# Shaping an antibody against a DUF503 protein

The surface this antibody Fv covers is mostly helical, with one stretch rich in arginine, another rich in acidic residues, and some nonpolar side chains between them. It belongs to a DUF503 domain-containing protein from a Chloroflexota bacterium. Every structure and every shift in binding here comes from computation, not experiment.

Target: MFVACLRLTLAMPENESLKGKRAVVHRLRDRVRQRFPVAVAEIESLDDRRLATIGVACVSNNAAHGHAVLMSIRDFVEDLRLDAELRDVETESLQAF

Starting antibody: VH: EVQLQESGAELVRPGTSVKMSCKAAGYTFTDSTSGWVKQRPGHGLEWIGDINLSDGEINYNEKFKGKATLTADTSSSTAYMQLSSLTSEDSALYYCARSYVYAGKMFDYWGQGTLVTVSA VL: DIVMTQSPASLSASVGETVTITCRASENVKSFVTWYQQKQGKSPQLLVYNALLLAEGVPSRFSGSGSGTQFSLKINSLQPEDFGSYYCQHDRRGESTFGTGTKLEIK

Modelled complex:
Amino acid sequence: MFVACLRLTLAMPENESLKGKRAVVHRLRDRVRQRFPVAVAEIESLDDRRLATIGVACVSNNAAHGHAVLMSIRDFVEDLRLDAELRDVETESLQAF
Amino acid sequence: EVQLQESGAELVRPGTSVKMSCKAAGYTFTDSTSGWVKQRPGHGLEWIGDINLSDGEINYNEKFKGKATLTADTSSSTAYMQLSSLTSEDSALYYCARSYVYAGKMFDYWGQGTLVTVSA
Amino acid sequence: DIVMTQSPASLSASVGETVTITCRASENVKSFVTWYQQKQGKSPQLLVYNALLLAEGVPSRFSGSGSGTQFSLKINSLQPEDFGSYYCQHDRRGESTFGTGTKLEIK
Repeated sequence: MFVACLRLTLAMPENESLKGKRAVVHRLRDRVRQRFPVAVAEIESLDDRRLATIGVACVSNNAAHGHAVLMSIRDFVEDLRLDAELRDVETESLQAF
Repeated sequence: EVQLQESGAELVRPGTSVKMSCKAAGYTFTDSTSGWVKQRPGHGLEWIGDINLSDGEINYNEKFKGKATLTADTSSSTAYMQLSSLTSEDSALYYCARSYVYAGKMFDYWGQGTLVTVSA
Repeated sequence: DIVMTQSPASLSASVGETVTITCRASENVKSFVTWYQQKQGKSPQLLVYNALLLAEGVPSRFSGSGSGTQFSLKINSLQPEDFGSYYCQHDRRGESTFGTGTKLEIK
């Protein structure tokens, strides 16, 4: 079993409140979860109103397939019209069992 | 259970208009996008357009602008498509279909189709 | 407008064979491609989404691949219920176009 992990870093240089950031994160999570069978959560930078670190995970029986799904998610997020900039993308594949 | 029930077959004359309906059940209508697809023998599937039922945004295939008009009544969970200035090229089977509002145009449920026949 | 061209337009095959249907986009559509199966006299059904993911209930003998401008649907070990028409579709940036279609017939 492989767990494909994606970490997205979003910047909101014009955002002035944690409430404003949470609205952006909520929209991202909803849109990604409606299109892909994945888990999504904010995982780091929780107290930073101008930066969101988003974790995405999916289960796969093939590490290459899992990675391709994560790249599709990155491409989808890049095309979203959010009040945020995608600044960093990191991936990892974890073998379990 | 998701269901999309389309209105019955139409036999219409050239130059007139027709309005067909698509009644949804089994899901929250305003969390979805309703799409419309044309199928003629030998021509496959053609996307006509869709309406985002959460905000009312409509996207049309350029080929169908001026031909098709998409509307909806959220109180009855019903989507509508009107075709105007009918010609024989409009004789086809017309599907309504659903997507999640944030999932793009991935149509996971389809109606049974409305057959439109344009005959002089 | 992005054109989706499928190949072949029709295909005859026997039960147990493996077939591949291709779809070429005229512009980069990333992985935003959906495949539908339409059996004779029935509505289309979602088969593959985001180029790679099987819809719920779809047998593992189906697989999708590709990104950018080249996409494939592969059906291993054909079964009698697999005969019918197959359509690809892109959905990038508020636009959508279906492919030209592939009719899969029993030999």

Antibody residues are marked HC (heavy chain) or LC (light chain) and numbered sequentially along each chain. Unmarked residues belong to the target.

At the start, CDR-H3 lies against R31, Q34 and R35. CDR-L1 meets S72, D75, F76, E78 and D79, while CDR-L2 covers R35 to P37, H65, A68 and V69. CDR-L3 forms salt bridges with R35 and D79. Each design is built from, and compared with, the best so far: the incumbent.

## Design 1

What happens with V to I at HC position 101, in CDR-H3, and R to K at LC position 92, in CDR-L3? Predicted affinity falls. HC 101 only grazes Q34 either way, but LC K92 loses the arginine's salt bridge to D79. Lysine's shorter reach may matter, though the mutations cannot be separated.

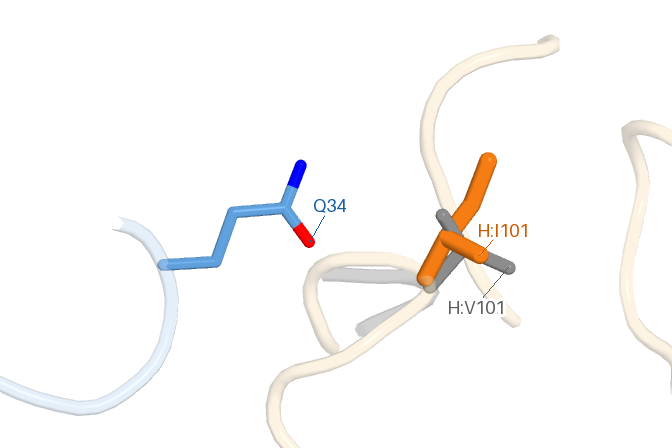
V to I at HC position 101 near Q34, with the old side chain gray, the new one orange and target residues blue. Only one of the repeated predictions is pictured each time, with dashes for its possible hydrogen bonds; the text goes by what most predictions agree on, which may be fewer bonds.

## Design 2

What about V to N at HC position 101 alone? Predicted affinity holds about level, and the incumbent stays. Asparagine skims Q34 as valine did, so its polar group seems to find little to do. Neighboring HC Y102 loses its backbone hydrogen bond to Q34 at no evident cost.

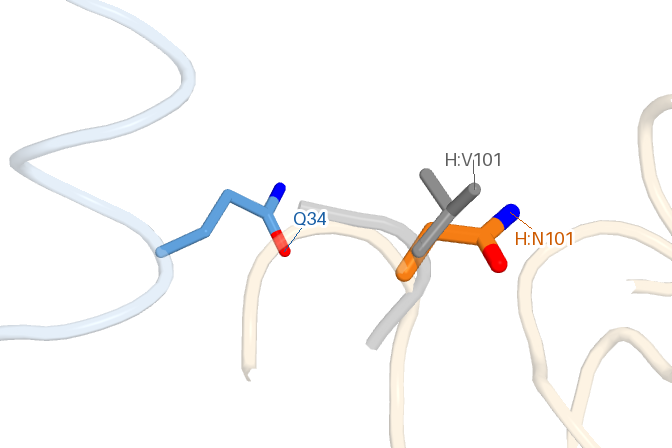
V to N at HC position 101, beside Q34.

## Design 3

How do K to R at LC position 30, in CDR-L1, and L to F at LC position 53, in CDR-L2, fare together? Predicted affinity falls sharply. LC R30 keeps the salt bridges to E78 and D79 and trades a hydrogen bond to D75's backbone for another salt bridge. LC F53 adds F36 to the packing on P37 and V69. These largely favorable-looking contacts do not explain the drop.

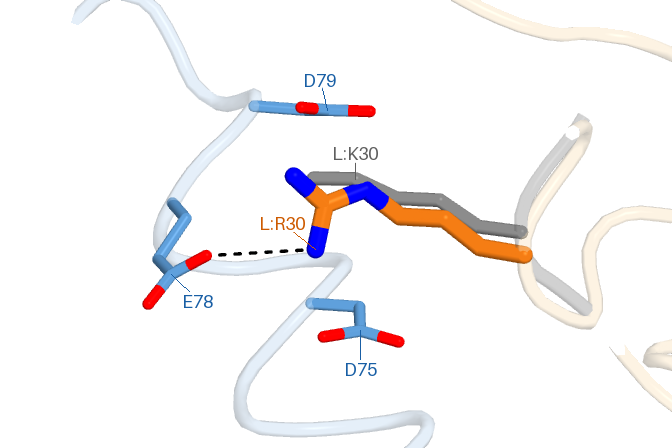
K to R at LC position 30, with D75, E78 and D79.

## Design 4

Suppose we make Y to P at HC position 102 and R to S at LC position 93? Predicted affinity rises, and both mutations enter the incumbent. The tyrosine packed on R31 and Q34, whereas proline hardly reaches Q34. LC 93 remains at the fringe of D79. Contacts offer no explanation; proline may stiffen CDR-H3 usefully, but either mutation could be responsible.

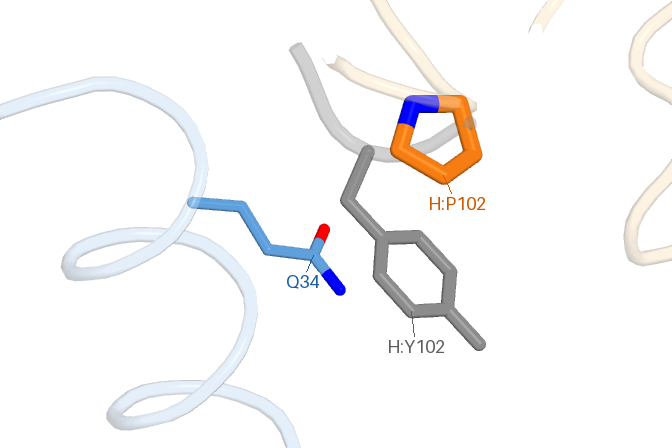
Y to P at HC position 102 near Q34, with the old binder laid onto the new pose.

## Design 5

What does G to Y at HC position 104 do? It makes predicted affinity fall. Glycine scarcely met R35, while tyrosine packs on both R35 and F76. Perhaps the ring crowds the site, or the loop needs glycine's backbone freedom.

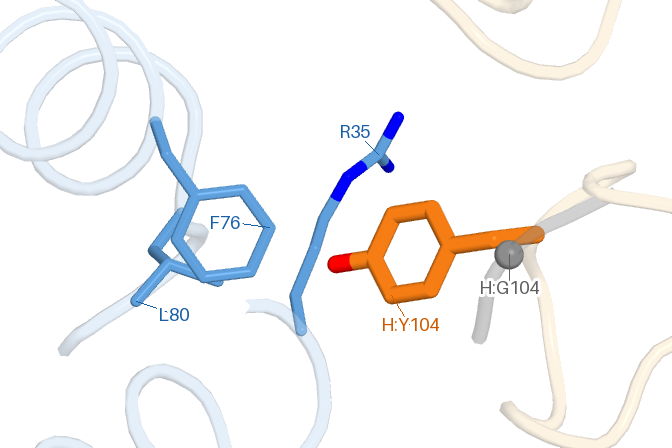
G to Y at HC position 104, with R35, F76 and L80.

## Design 6

And M to L at HC position 106 with R to G at LC position 92? There is a large fall in predicted affinity. Leucine rests on R35 as methionine did, but glycine cannot bridge to D79, and LC K30 loses its salt bridge to E78. A weakened hold on the acidic patch is the likelier cause.

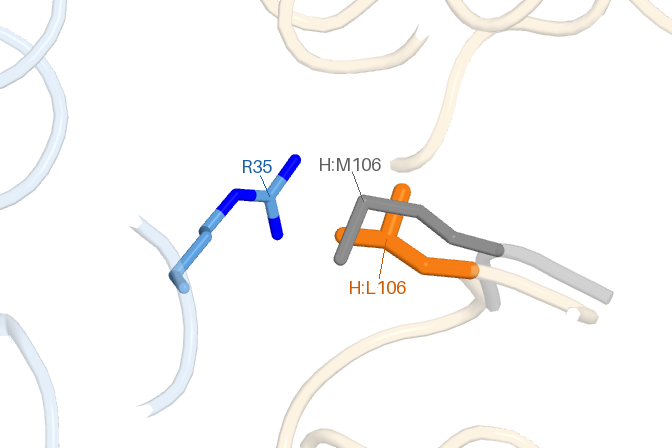
M to L at HC position 106, beside R35.

## Design 7

Where does Y to K at HC position 100 take us? Predicted affinity is essentially unchanged, so the mutation is not kept. Tyrosine only brushed Q34 and lysine makes no lasting contact, suggesting that this CDR-H3 position contributes little directly.

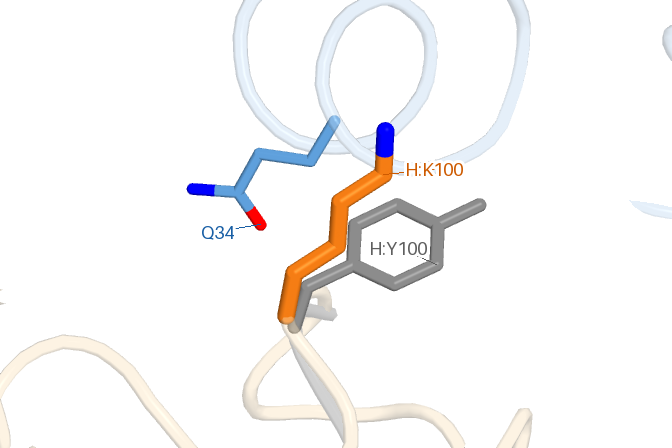
Y to K at HC position 100, near Q34.

## Design 8

What if Y to K at HC position 100 accompanies K to R at LC position 30? Now predicted affinity rises, and both are carried forward. HC K100 still stands clear of the target, while LC R30 bridges D75, E78 and D79. Since the HC mutation alone was neutral, arginine probably earns the gain, its broad guanidinium group suiting clustered carboxylates. That casts suspicion on LC F53 in design 3, although the background differed.

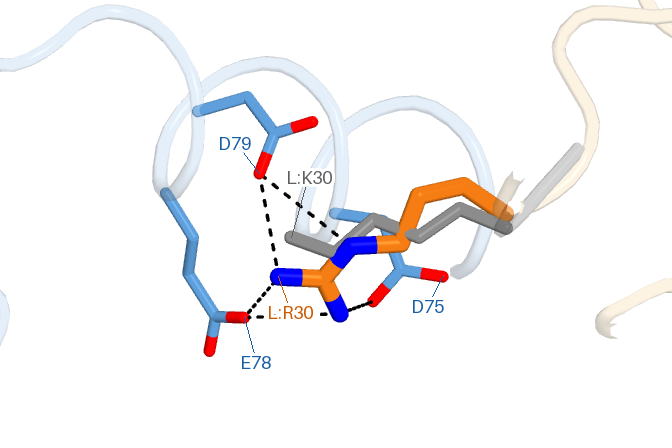
K to R at LC position 30, among D75, E78 and D79.

## Design 9

How does R to Y at LC position 92 compare? Predicted affinity falls. The salt bridge to D79 gives way to a glancing contact. With only one mutation, this is direct evidence that the position favors arginine, presumably for its charge and reach.

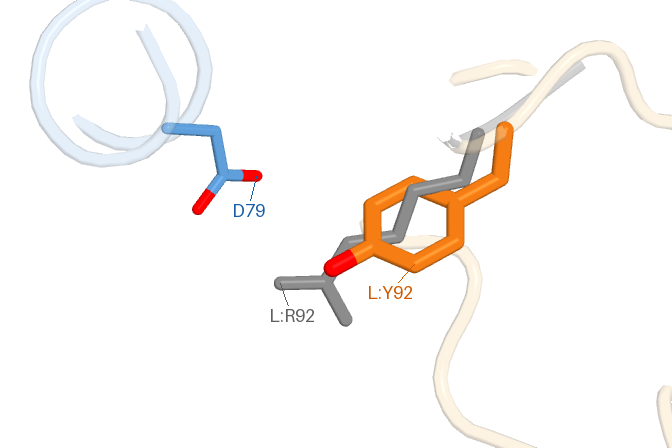
R to Y at LC position 92, near D79.

## Design 10

What follows from L to V at LC position 53? A steep fall in predicted affinity. Both side chains pack on P37, so the contacts leave this unexplained. Valine, shorter and branched nearer the backbone, may fit the surface less snugly.

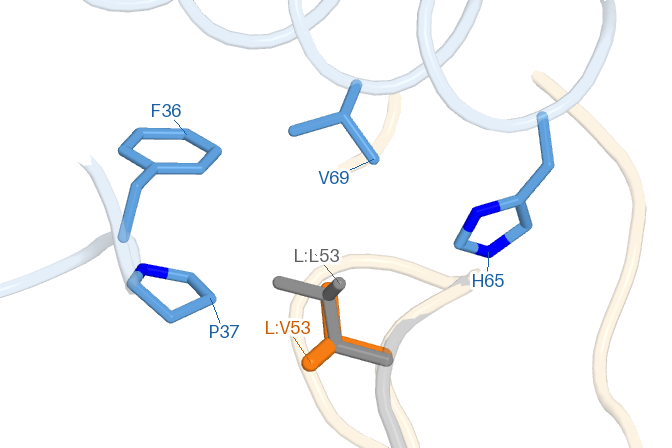
L to V at LC position 53, with F36, P37, H65 and V69.

## Design 11

Consider V to P at HC position 101 with R to Q at LC position 92: which way does it go? Predicted affinity falls a long way. Proline preserves the packing that valine now makes on Q34 and R35, but neutral glutamine gives up the D79 salt bridge. CDR-L2 also loses backbone-mediated hydrogen bonds with R35 and H65. Both mutations may contribute.

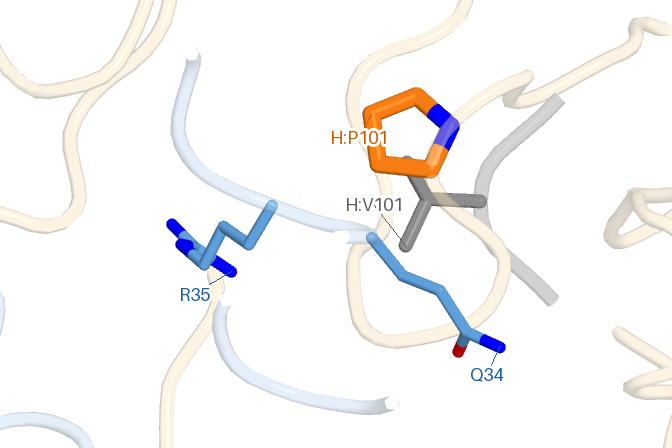
V to P at HC position 101, with Q34 and R35.

## Design 12

What comes of Y to W at LC position 49, in the framework beside CDR-L2? Predicted affinity rises, giving a new incumbent. Tyrosine only skirted R35 and P37; the larger indole packs on P37, a natural partner for an aromatic ring. Elsewhere, HC D55 and HC E57 in CDR-H2 gain salt bridges to R31, while LC N50 loses a hydrogen bond to R35's backbone. A small shift in pose may share the credit.

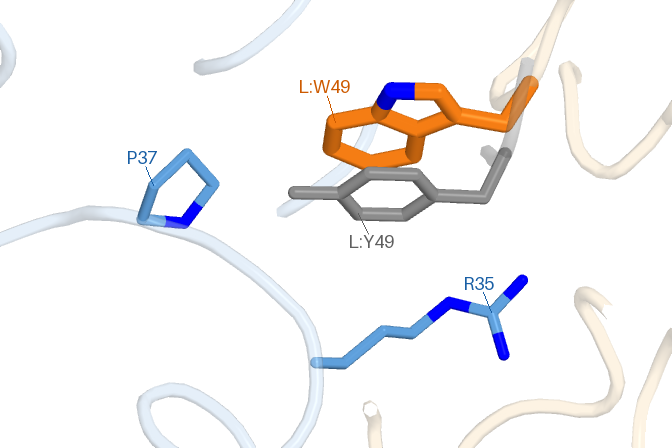
Y to W at LC position 49, with R35 and P37.

## Design 13

How about F to L at LC position 32 and W to D at LC position 49? Predicted affinity falls heavily. Leucine leaves D75 and F76 for D79, and aspartate loses touch with P37. LC S31 and LC N50 also lose their hydrogen bonds to S72. Removing two aromatic rings probably loosens the packing, though their shares are unknown.

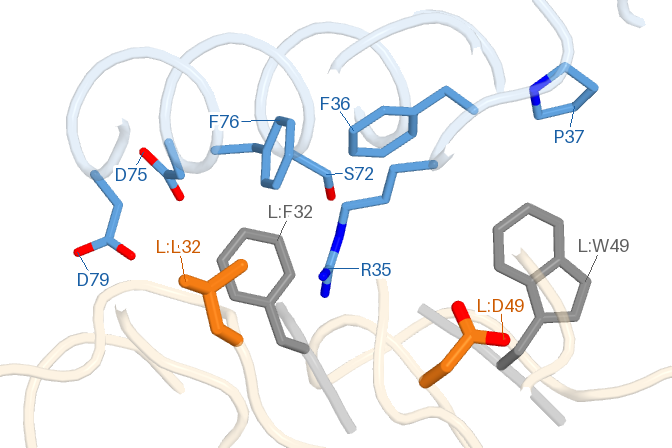
F to L at LC position 32 and W to D at LC position 49, with P37, D75, F76 and nearby target residues.

## Design 14

What results from D to L at HC position 55 and R to L at LC position 30? Again predicted affinity falls greatly. HC L55 packs on R31 and Q34, and LC L30 on D75 and D79, but both positions lose their salt bridges. Nonpolar contact seems a poor substitute for charge pairing here.

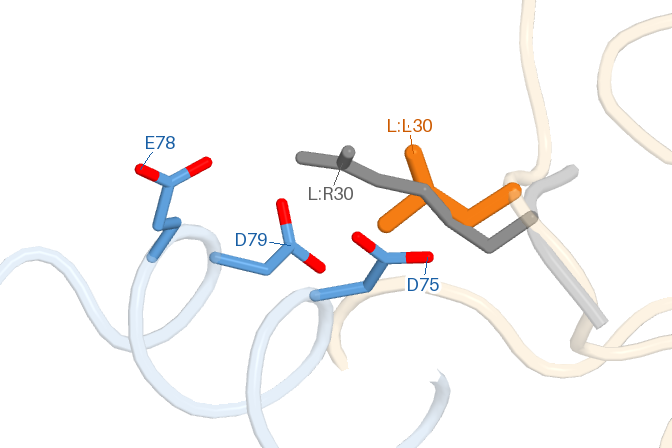
R to L at LC position 30, with D75, E78 and D79.

## Design 15

Now take A to S at HC position 103 and G to S at HC position 104: what is the effect? The fall in predicted affinity is large. HC S103 keeps a backbone hydrogen bond to R35 and gains a bond to R31's backbone, but loses alanine's packing on Q34 and R35 and the backbone pairing with Q34. HC 104 remains marginal to R35. This close-fitting turn may have little room for hydroxyls.

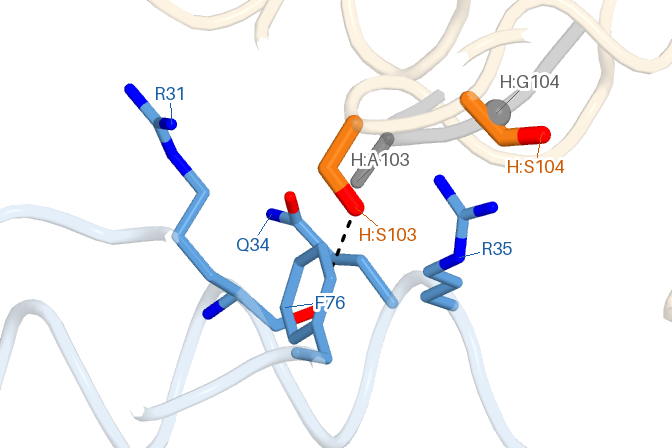
A to S at HC position 103 and G to S at HC position 104, with R31, Q34, R35 and F76.

## Design 16

What do L to G at LC position 53 and R to E at LC position 92 bring? Predicted affinity falls markedly. Glycine replaces leucine's packing, now on H65, with a backbone hydrogen bond. Glutamate loses the bridge to D79 and likely repels it, and CDR-H2's salt bridges to R31 disappear too. Both positions were already sensitive to single mutations.

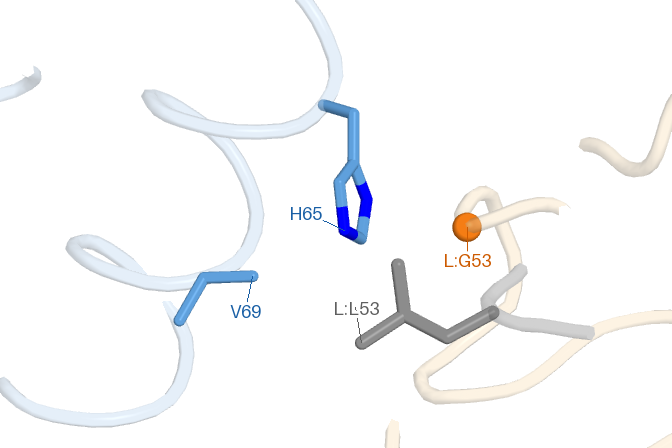
L to G at LC position 53, with H65 and V69.

## What the target asks of a binder

Design 12 is the best overall, with a confidently modelled interface and predicted affinity far above the start. It carries HC K100, HC P102, LC R30, LC W49 and LC S93.

Final antibody: VH: EVQLQESGAELVRPGTSVKMSCKAAGYTFTDSTSGWVKQRPGHGLEWIGDINLSDGEINYNEKFKGKATLTADTSSSTAYMQLSSLTSEDSALYYCARSKVPAGKMFDYWGQGTLVTVSA VL: DIVMTQSPASLSASVGETVTITCRASENVRSFVTWYQQKQGKSPQLLVWNALLLAEGVPSRFSGSGSGTQFSLKINSLQPEDFGSYYCQHDRSGESTFGTGTKLEIK

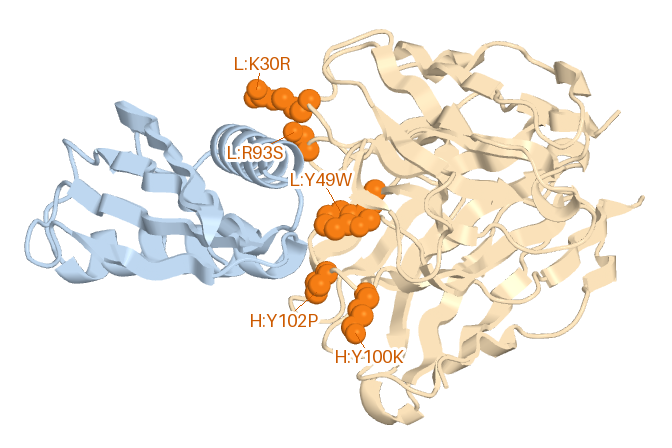
The final complex, with the target pale blue, the binder pale orange and side chains that differ from the start as orange spheres.

The predictions favor matching charge to charge. Arginines at LC 30 and LC 92 engage the acidic patch of D75, E78 and D79, and every design that replaced LC R92 fared worse. Acidic HC D55 and HC E57 meet R31, and LC D91 meets R35, although none was tested alone.

Between these patches, they favor well-fitted packing: LC W49 on P37, LC F32 on D75 and F76, and leucine at LC 53, near H65. Against Q34 and R35, they favor a compact CDR-H3 with HC A103 and HC G104, while HC 100 appears tolerant.

They argue against stripping charge from the salt bridges, shrinking LC L53 or enlarging HC G104, even when a larger side chain adds contacts.